Researcher: A lone arginine stands out in an otherwise acid-rich site on the target, a universal stress protein from Halobacteria.

The target sequence is: MYENILIATDGSEKSEESVSEGLDLSEPLGVHVHAMYVVETEATYILTVGLGDDKMEEYEEYGEEVVTDVVDRAADRGLDGTGVVRTGNVATEIVEYAENNDMDLIVMGKQGRGAINKYIGSTAEKVARMSDVPVTIVGAGAK

The starting 65-residue minibinder is: NRRRRLRRLLRRLRRRHAVVEREYKTKAEAEAAAENAKKKAKVYIGDKDKNGNYTLYIAPPRKKQ

The predicted pose of the binder on its target:
């Protein structure tokens, strides 16, 4: 029985298919949708720590917009939703949230923001390897 | 108790708002973020959790028309 589904997204056009598919899956199940965005701290942001307070807030606000859009779309389908913005290693934060909050399924895109990938992105691969929670990876294979 | 009251509040807020959660390691960080966020959203700070973190709950108004 499904009660909670986590949709992890970076707000990119590449991830939109996974968000849409996650919501389509969630709707007939009547689950609580958790929409998650992670501000990654390993990128060049770490190298600019002295400039970071305003920039970190900017990324957190962007993440808030991203997850708010998904939660609003869940509500349009009659589903409860929670937006989640975390900071850290993307795969680690996704897996930890899913396990600590009793997610029944993780839905995420095949490829991540900021990378041109011909394969499954390293984040999706890591989440699938690390997670005890089932993971659905939605690809843009129909292109 | 306070945890039960927060849970009931969040359930009520989710009916009219997209509630977003952010996590901070110190209360000072959560309070600073709350001051910024409350300019355009309702905000609440949860008590320190068992991992020592503070959750900031943000309830911006829904923008759908």
């Amino acid at each position: 029985m499904y009660e909670n589904i986590l949709i992890a997204t970076d707000g990119s056009e590449k991830s939109e298919e996974s968000v849409s598919e996650g919501l389509d899956l969630s709707e007939p199940l009547g689950v609580h949708v958790h929409a998650m965005y992670v501000v990654e701290t390993e990128a060049t942001y770490i190298l600019t720590v002295g400039l970071g307070d305003d920039k970190m807030e900017e990324y957190e606000e962007y993440g808030e917009e991203v997850v708010t859009d998904v939660v609003d779309r869940a509500a349009d389908r009659g589903l409860d939703g929670t937006g989640v913005v975390r900071t850290g290693n993307v795969a680690t934060e996704i897996v930890e949230y899913a396990e600590n909050n009793d997610m029944d399924l993780i839905v995420m895109g095949k490829q991540g923001r900021g990378a041109i990938n011909k394969y499954i992105g390293s984040t999706a691969e890591k989440v699938a390897r690390m997670s005890d929670v089932p993971v659905t990876i939605v690809g843009a294979g129909a292109k | 108790n306070r945890r039960r009251r927060l849970r009931r509040l969040l359930r009520r807020l989710r009916r009219r708002h997209a509630v977003v959660e952010r996590e901070y390691k110190t209360k000072a960080e959560a309070e600073a973020a709350a001051e910024n966020a409350k300019k355009k959203a309702k905000v609440y700070i949860g008590d320190k959790d068992k991992n020592g973190n503070y959750t900031l709950y943000i309830a911006p108004p829904r923008k759908k028309q």

How do they meet?

Modeller: The structures and every shift in binding are computed, and no measurement confirms them. The binder's first strand pairs with a target strand, its V19 and E21 making backbone hydrogen bonds to target G83 and, for E21, V85. Other binder side chains reach the acidic helix alongside. Each step starts from the best design so far, the parent sequence.

Researcher: What does R14K/R22Y do? R14, in the first helix, rests on target H32 and hydrogen-bonds to T82. R22, on the first strand, forms salt bridges with target E57 and E60 and touches V85.

Modeller: The variant is predicted to bind far more weakly, with no reliable placement on the target. Tyrosine removes a charge and lysine has fewer hydrogen-bond donors than arginine, so either could be responsible.

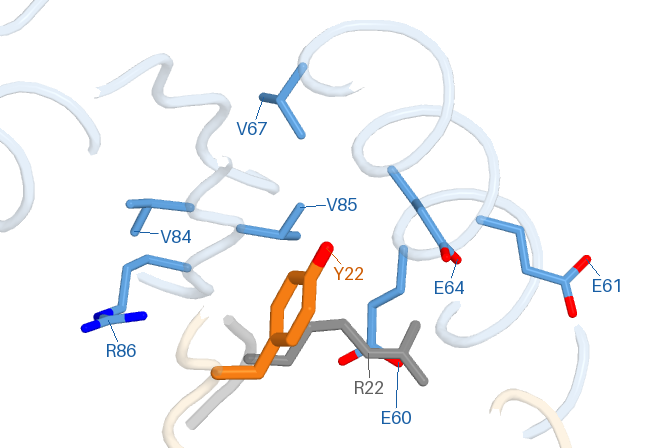
R22Y overlaid on the parent pose near target E60, E64 and V85, with the old side chain gray, the new orange and target residues blue. The close-ups each come from a single predicted structure, whose polar contacts are dashed; the discussion ignores those that don't recur across predictions.

Researcher: And E21D/R22K? Besides pairing backbones, E21 lies against target T82, while R22 bridges to target E57 and E60.

Modeller: This is computed to be strongly unfavorable, and its position is uncertain. Both charges are preserved, which suggests that reach or shape matters too.

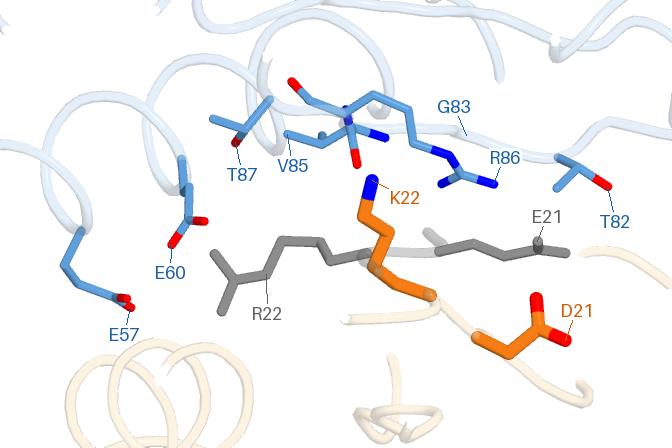
E21D/R22K overlaid on the parent pose near target E57, E60, T82 and R86.

Researcher: What about E21A/E23V/P60Y? E21 touches target T82, its strand neighbor E23 rests on target R86, and P60, on the third strand, grazes target E64 and T68.

Modeller: The set is predicted to be harmless but no improvement, so the parent sequence stays. A21 keeps the backbone bonds, V23 still meets target R86, and Y60 touches and hydrogen-bonds to target E64, which binder V20 no longer contacts. Gains and losses may cancel.

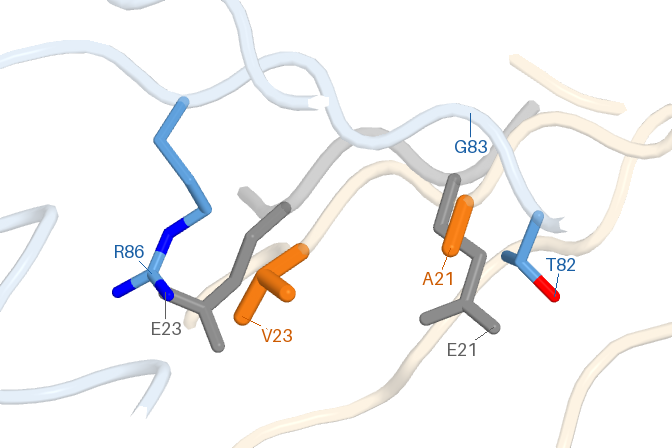
E21A/E23V beside target T82, G83 and R86.

Researcher: How does E21L/R22E/Y24I fare? E21 pairs with the target strand, R22 bridges to target E57 and E60, and Y24 only brushes that E60.

Modeller: It is much less likely to bind, by the model, and yields no trustworthy contacts. A glutamate at 22 would face the target's glutamates, so repulsion is a plausible contributor.

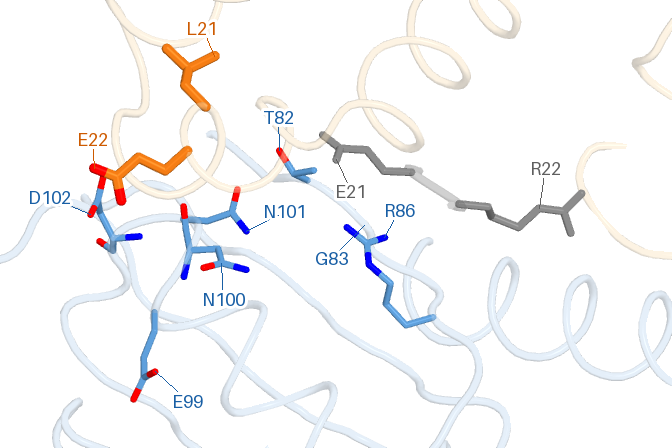
E21L/R22E overlaid on the parent pose near target T82, G83 and R86.

Researcher: And R22E/Y24H/R62Y? R22 and Y24 again face target E60, while loop residue R62 forms a salt bridge with target D72.

Modeller: This is predicted to be very harmful, leaving no clear binding arrangement. Removing two arginines that pair with acids probably spoils the charge match.

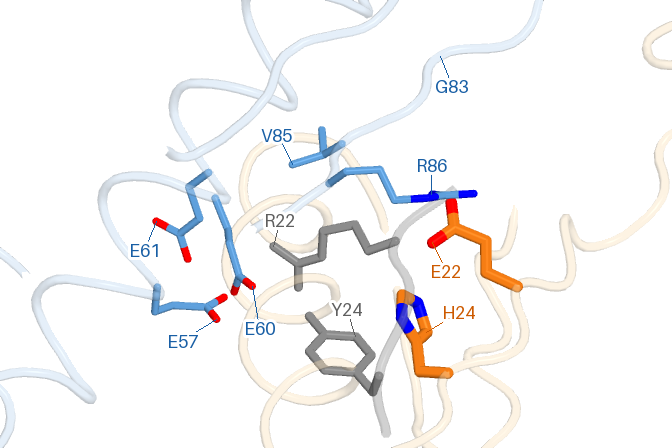
R22E/Y24H overlaid on the parent pose near target E57, E60 and E61.

Researcher: What happens with E21T/A37Y? E21 lies against target T82, and A37, in the second helix, has no lasting contact.

Modeller: The variant is predicted to bind more tightly and becomes the parent sequence. T21 keeps the strand pairing and adds hydrogen bonds to target R86 and the G83 backbone. Y37 touches and hydrogen-bonds to target E64, and R14 gains a bond to the backbone of target G81, though A18 and V20 each lose some packing. Threonine suits strands and both new residues offer a hydroxyl, so either could explain the gain.

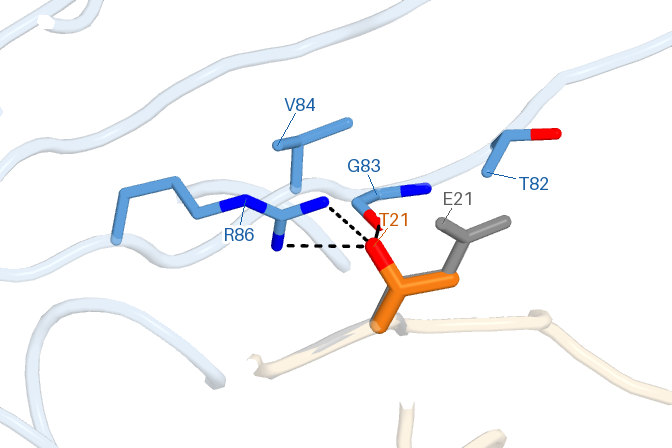
E21T beside target T82, G83, V84 and R86.

Researcher: What of R14Y/E23Q? R14 touches target H32 and bonds to G81 and T82, while E23 now has a salt bridge with target R86.

Modeller: Predicted binding is far worse, with no dependable placement. Tyrosine probably cannot reproduce arginine's hydrogen bonds, and glutamine gives up the charge pairing.

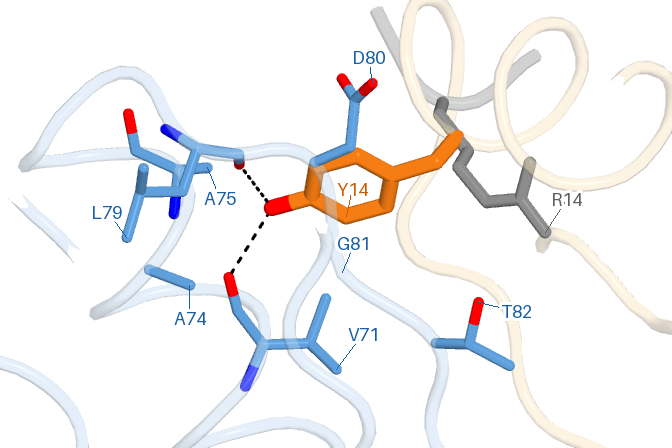
R14Y near target D80, G81 and T82.

Researcher: And R22N/N51H? R22 now bridges to target E60 and E64, and loop residue N51 skims target N100.

Modeller: The pair is computed to be highly unfavorable, and the contacts cannot be trusted. I suspect the short, neutral asparagine at 22, since N51 has little contact to lose.

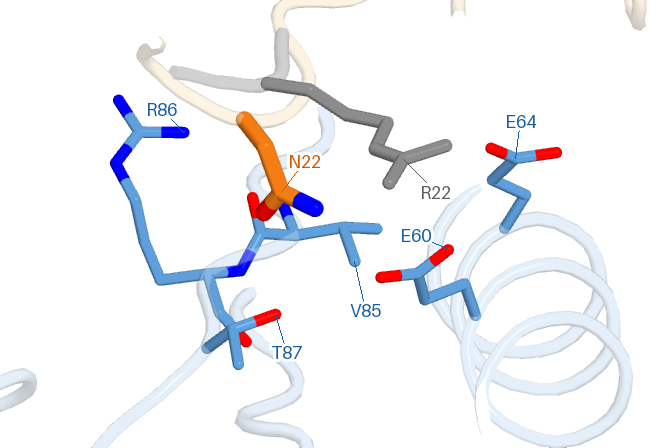
R22N overlaid on the parent pose near target E60, E64 and V85.

Researcher: How about R14F/R62K? R14 bonds to target G81 and T82, and R62 bridges to target D72 and D76.

Modeller: This is predicted to bind much more weakly, without a settled position. Phenylalanine's side chain cannot donate hydrogen bonds, and lysine may engage the aspartates less well, but the effects are not separated.

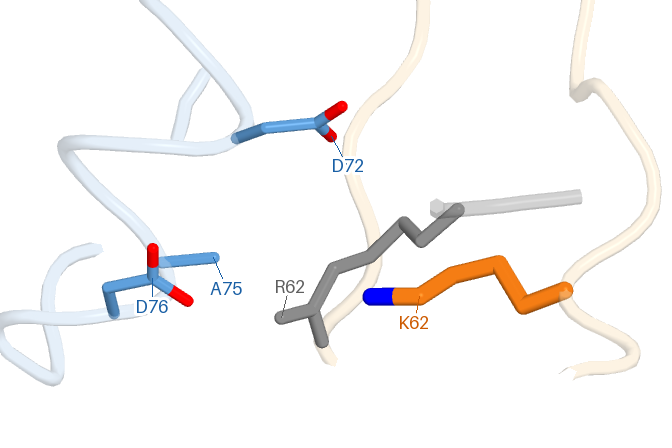
R62K beside target D72, A75 and D76.

Researcher: What does P60Y/Q65A do? P60 has no stable contact in this parent sequence, and the terminal Q65 just grazes target D76.

Modeller: It is predicted to bind far better, and both changes are carried forward. Y60 hydrogen-bonds to target E64, while A65 makes no lasting contact. Tyrosine's reach seems the likelier cause, although P60Y brings no net gain alongside E21A/E23V, so context may matter.

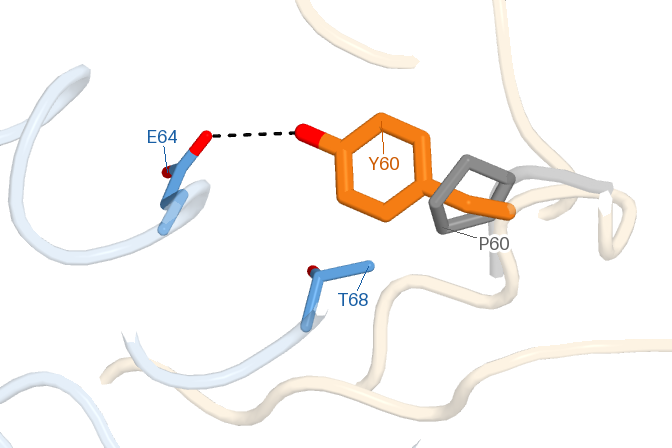
P60Y beside target E64 and T68.

Researcher: And T21N/K42E/I45V? T21 bonds to target G83, V85 and R86. K42 and I45, on the second strand, have no steady target partners.

Modeller: The set is predicted to be harmful. N21 keeps its backbone bonds but lacks threonine's side-chain bonds to target G83 and R86. That may explain the decline, though the other changes could affect the binder's fold or overall charge.

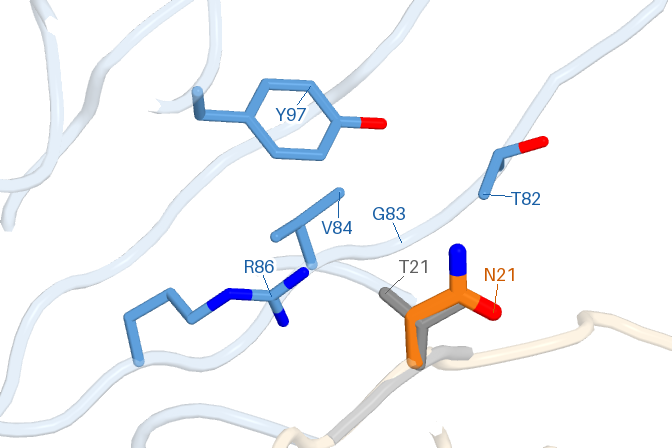
T21N beside target G83, V84 and R86.

Researcher: What about T21I/E23V? T21 has those same bonds, and E23 rests on target R86, close to the like-charged E93.

Modeller: By the model, this is far less likely to bind, and no convincing complex emerges. Isoleucine is branched like threonine but bulkier and without a hydroxyl. Since E23V is tolerated alongside A21, which also lacks a hydroxyl, bulk at 21 is a reasonable suspect.

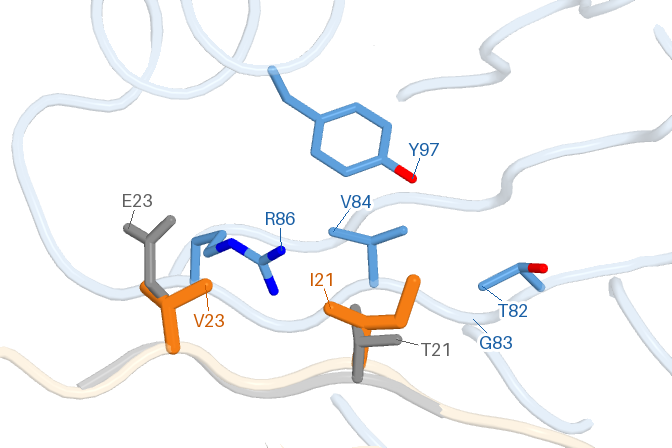
T21I/E23V overlaid on the parent pose near target G83, R86 and Y97.

Researcher: How does E23S/Y37L/K64R fare? E23 sits by target R86 and E93, Y37 bonds to target E64, and the binder's loop residue K64 has no regular contact.

Modeller: It is predicted to be helpful and becomes the parent sequence. S23 still rests on target R86, while L37 and R64 have no steady partners. Binder K40 gains a salt bridge with target E61 and Y60 settles against target E64, although T21 loses its side-chain bond to target G83. Relief of repulsion near target E93 may contribute, and the Y37 bond appears dispensable here.

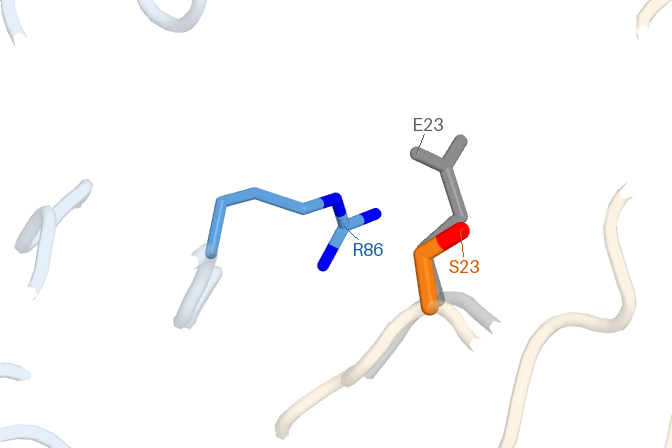
E23S beside target R86.

Researcher: And R14P/V19I/Y60E? R14 contacts target H32, G81 and T82, V19 pairs with target G83, and Y60 bonds to target E64.

Modeller: The combination is computed to be very unfavorable, with no reliable geometry. Proline would remove arginine's bonds and could disrupt the helix, while glutamate at 60 would probably repel target E64. The effect of V19I cannot be separated.

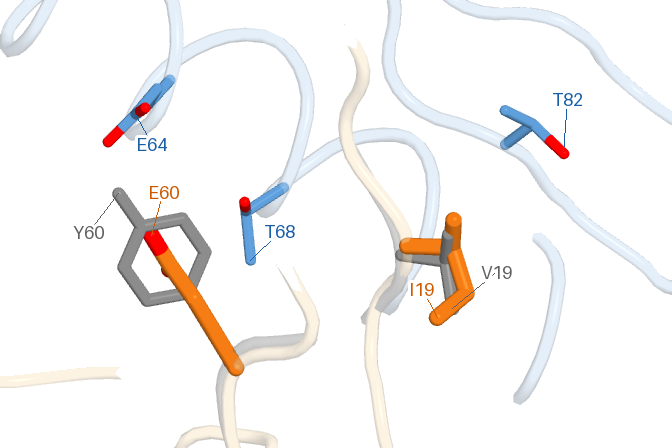
V19I/Y60E near target E64, T68 and T82.

Researcher: What of N51T/K63R? Both sit in loops, N51 brushing target N100 and K63 brushing target D72.

Modeller: These are predicted to be harmless, without a gain, so neither is kept. The new residues make the same glancing contacts, probably too marginal to matter.

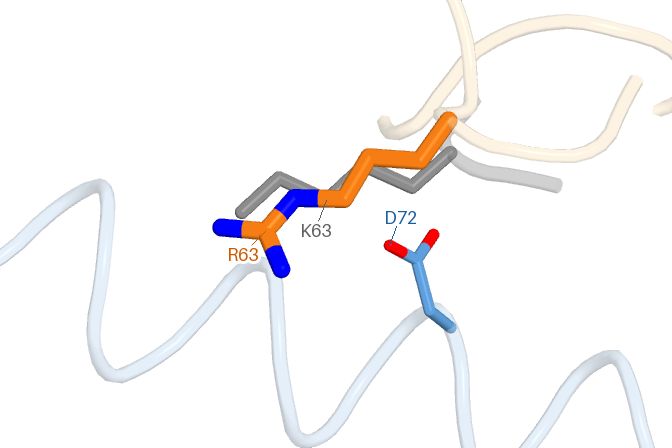
K63R near target D72.

Researcher: And A18L/R62W? A18, on the first strand, nestles against target T68 and V71, and R62 bridges to target D72.

Modeller: The variant is predicted to bind far worse and cannot be placed with confidence. Leucine may crowd the target helix, and tryptophan cannot form the salt bridge.

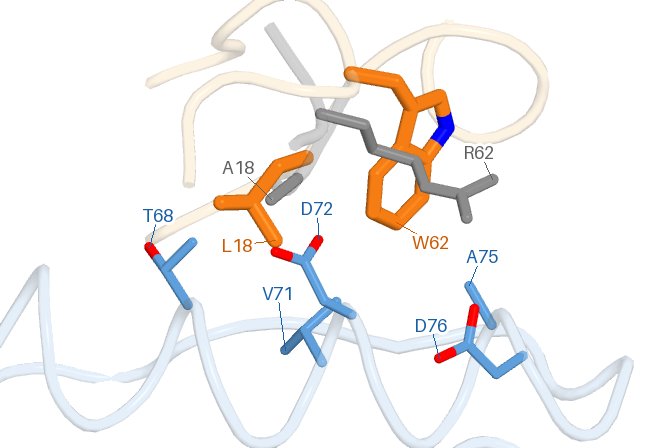
A18L/R62W near target T68, V71 and D72.

Researcher: Which design ranks highest overall?

Modeller: The one carrying E21T/E23S/A37L/P60Y/K64R/Q65A. It is predicted to bind far better than the start, with a confidently modelled interface.

Its sequence is: NRRRRLRRLLRRLRRRHAVVTRSYKTKAEAEAAAENLKKKAKVYIGDKDKNGNYTLYIAYPRKRA

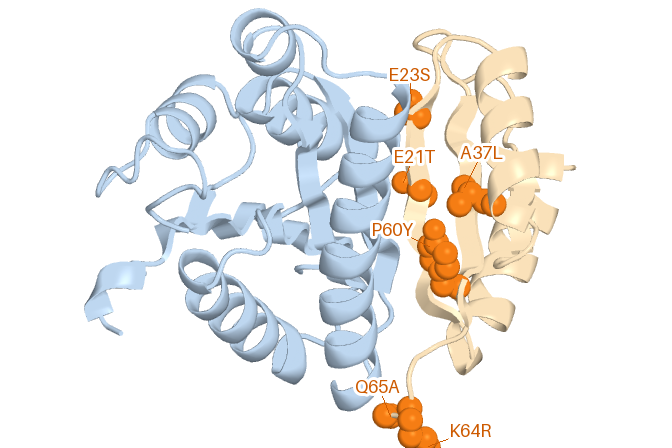
The whole final complex, with the target pale blue, the binder pale orange and side chains that differ from the start as orange spheres.

Researcher: What does this target want from a binder?

Modeller: The predictions favor a strand that pairs with target G83 and V85 through binder positions 19 and 21. Threonine at 21 adds bonding to target R86, with a small, neutral serine at 23 beside it. Compact A18 and V20 cover target T68, V71 and V67.

Around that strand, they favor positive charges and hydrogen-bond donors: arginine at 14 for target H32, G81 and T82, at 22 for target E60 and E64, and at 62 for target D72, plus tyrosine at 60 for target E64. Binder N36 and K40 add contacts to target E57 and E61.

They disfavor acids facing the acidic helix, bulky hydrophobic residues at 18 or 21, and replacing those three arginines, even with lysine. Every step combines changes, so each preference for a single position remains an inference.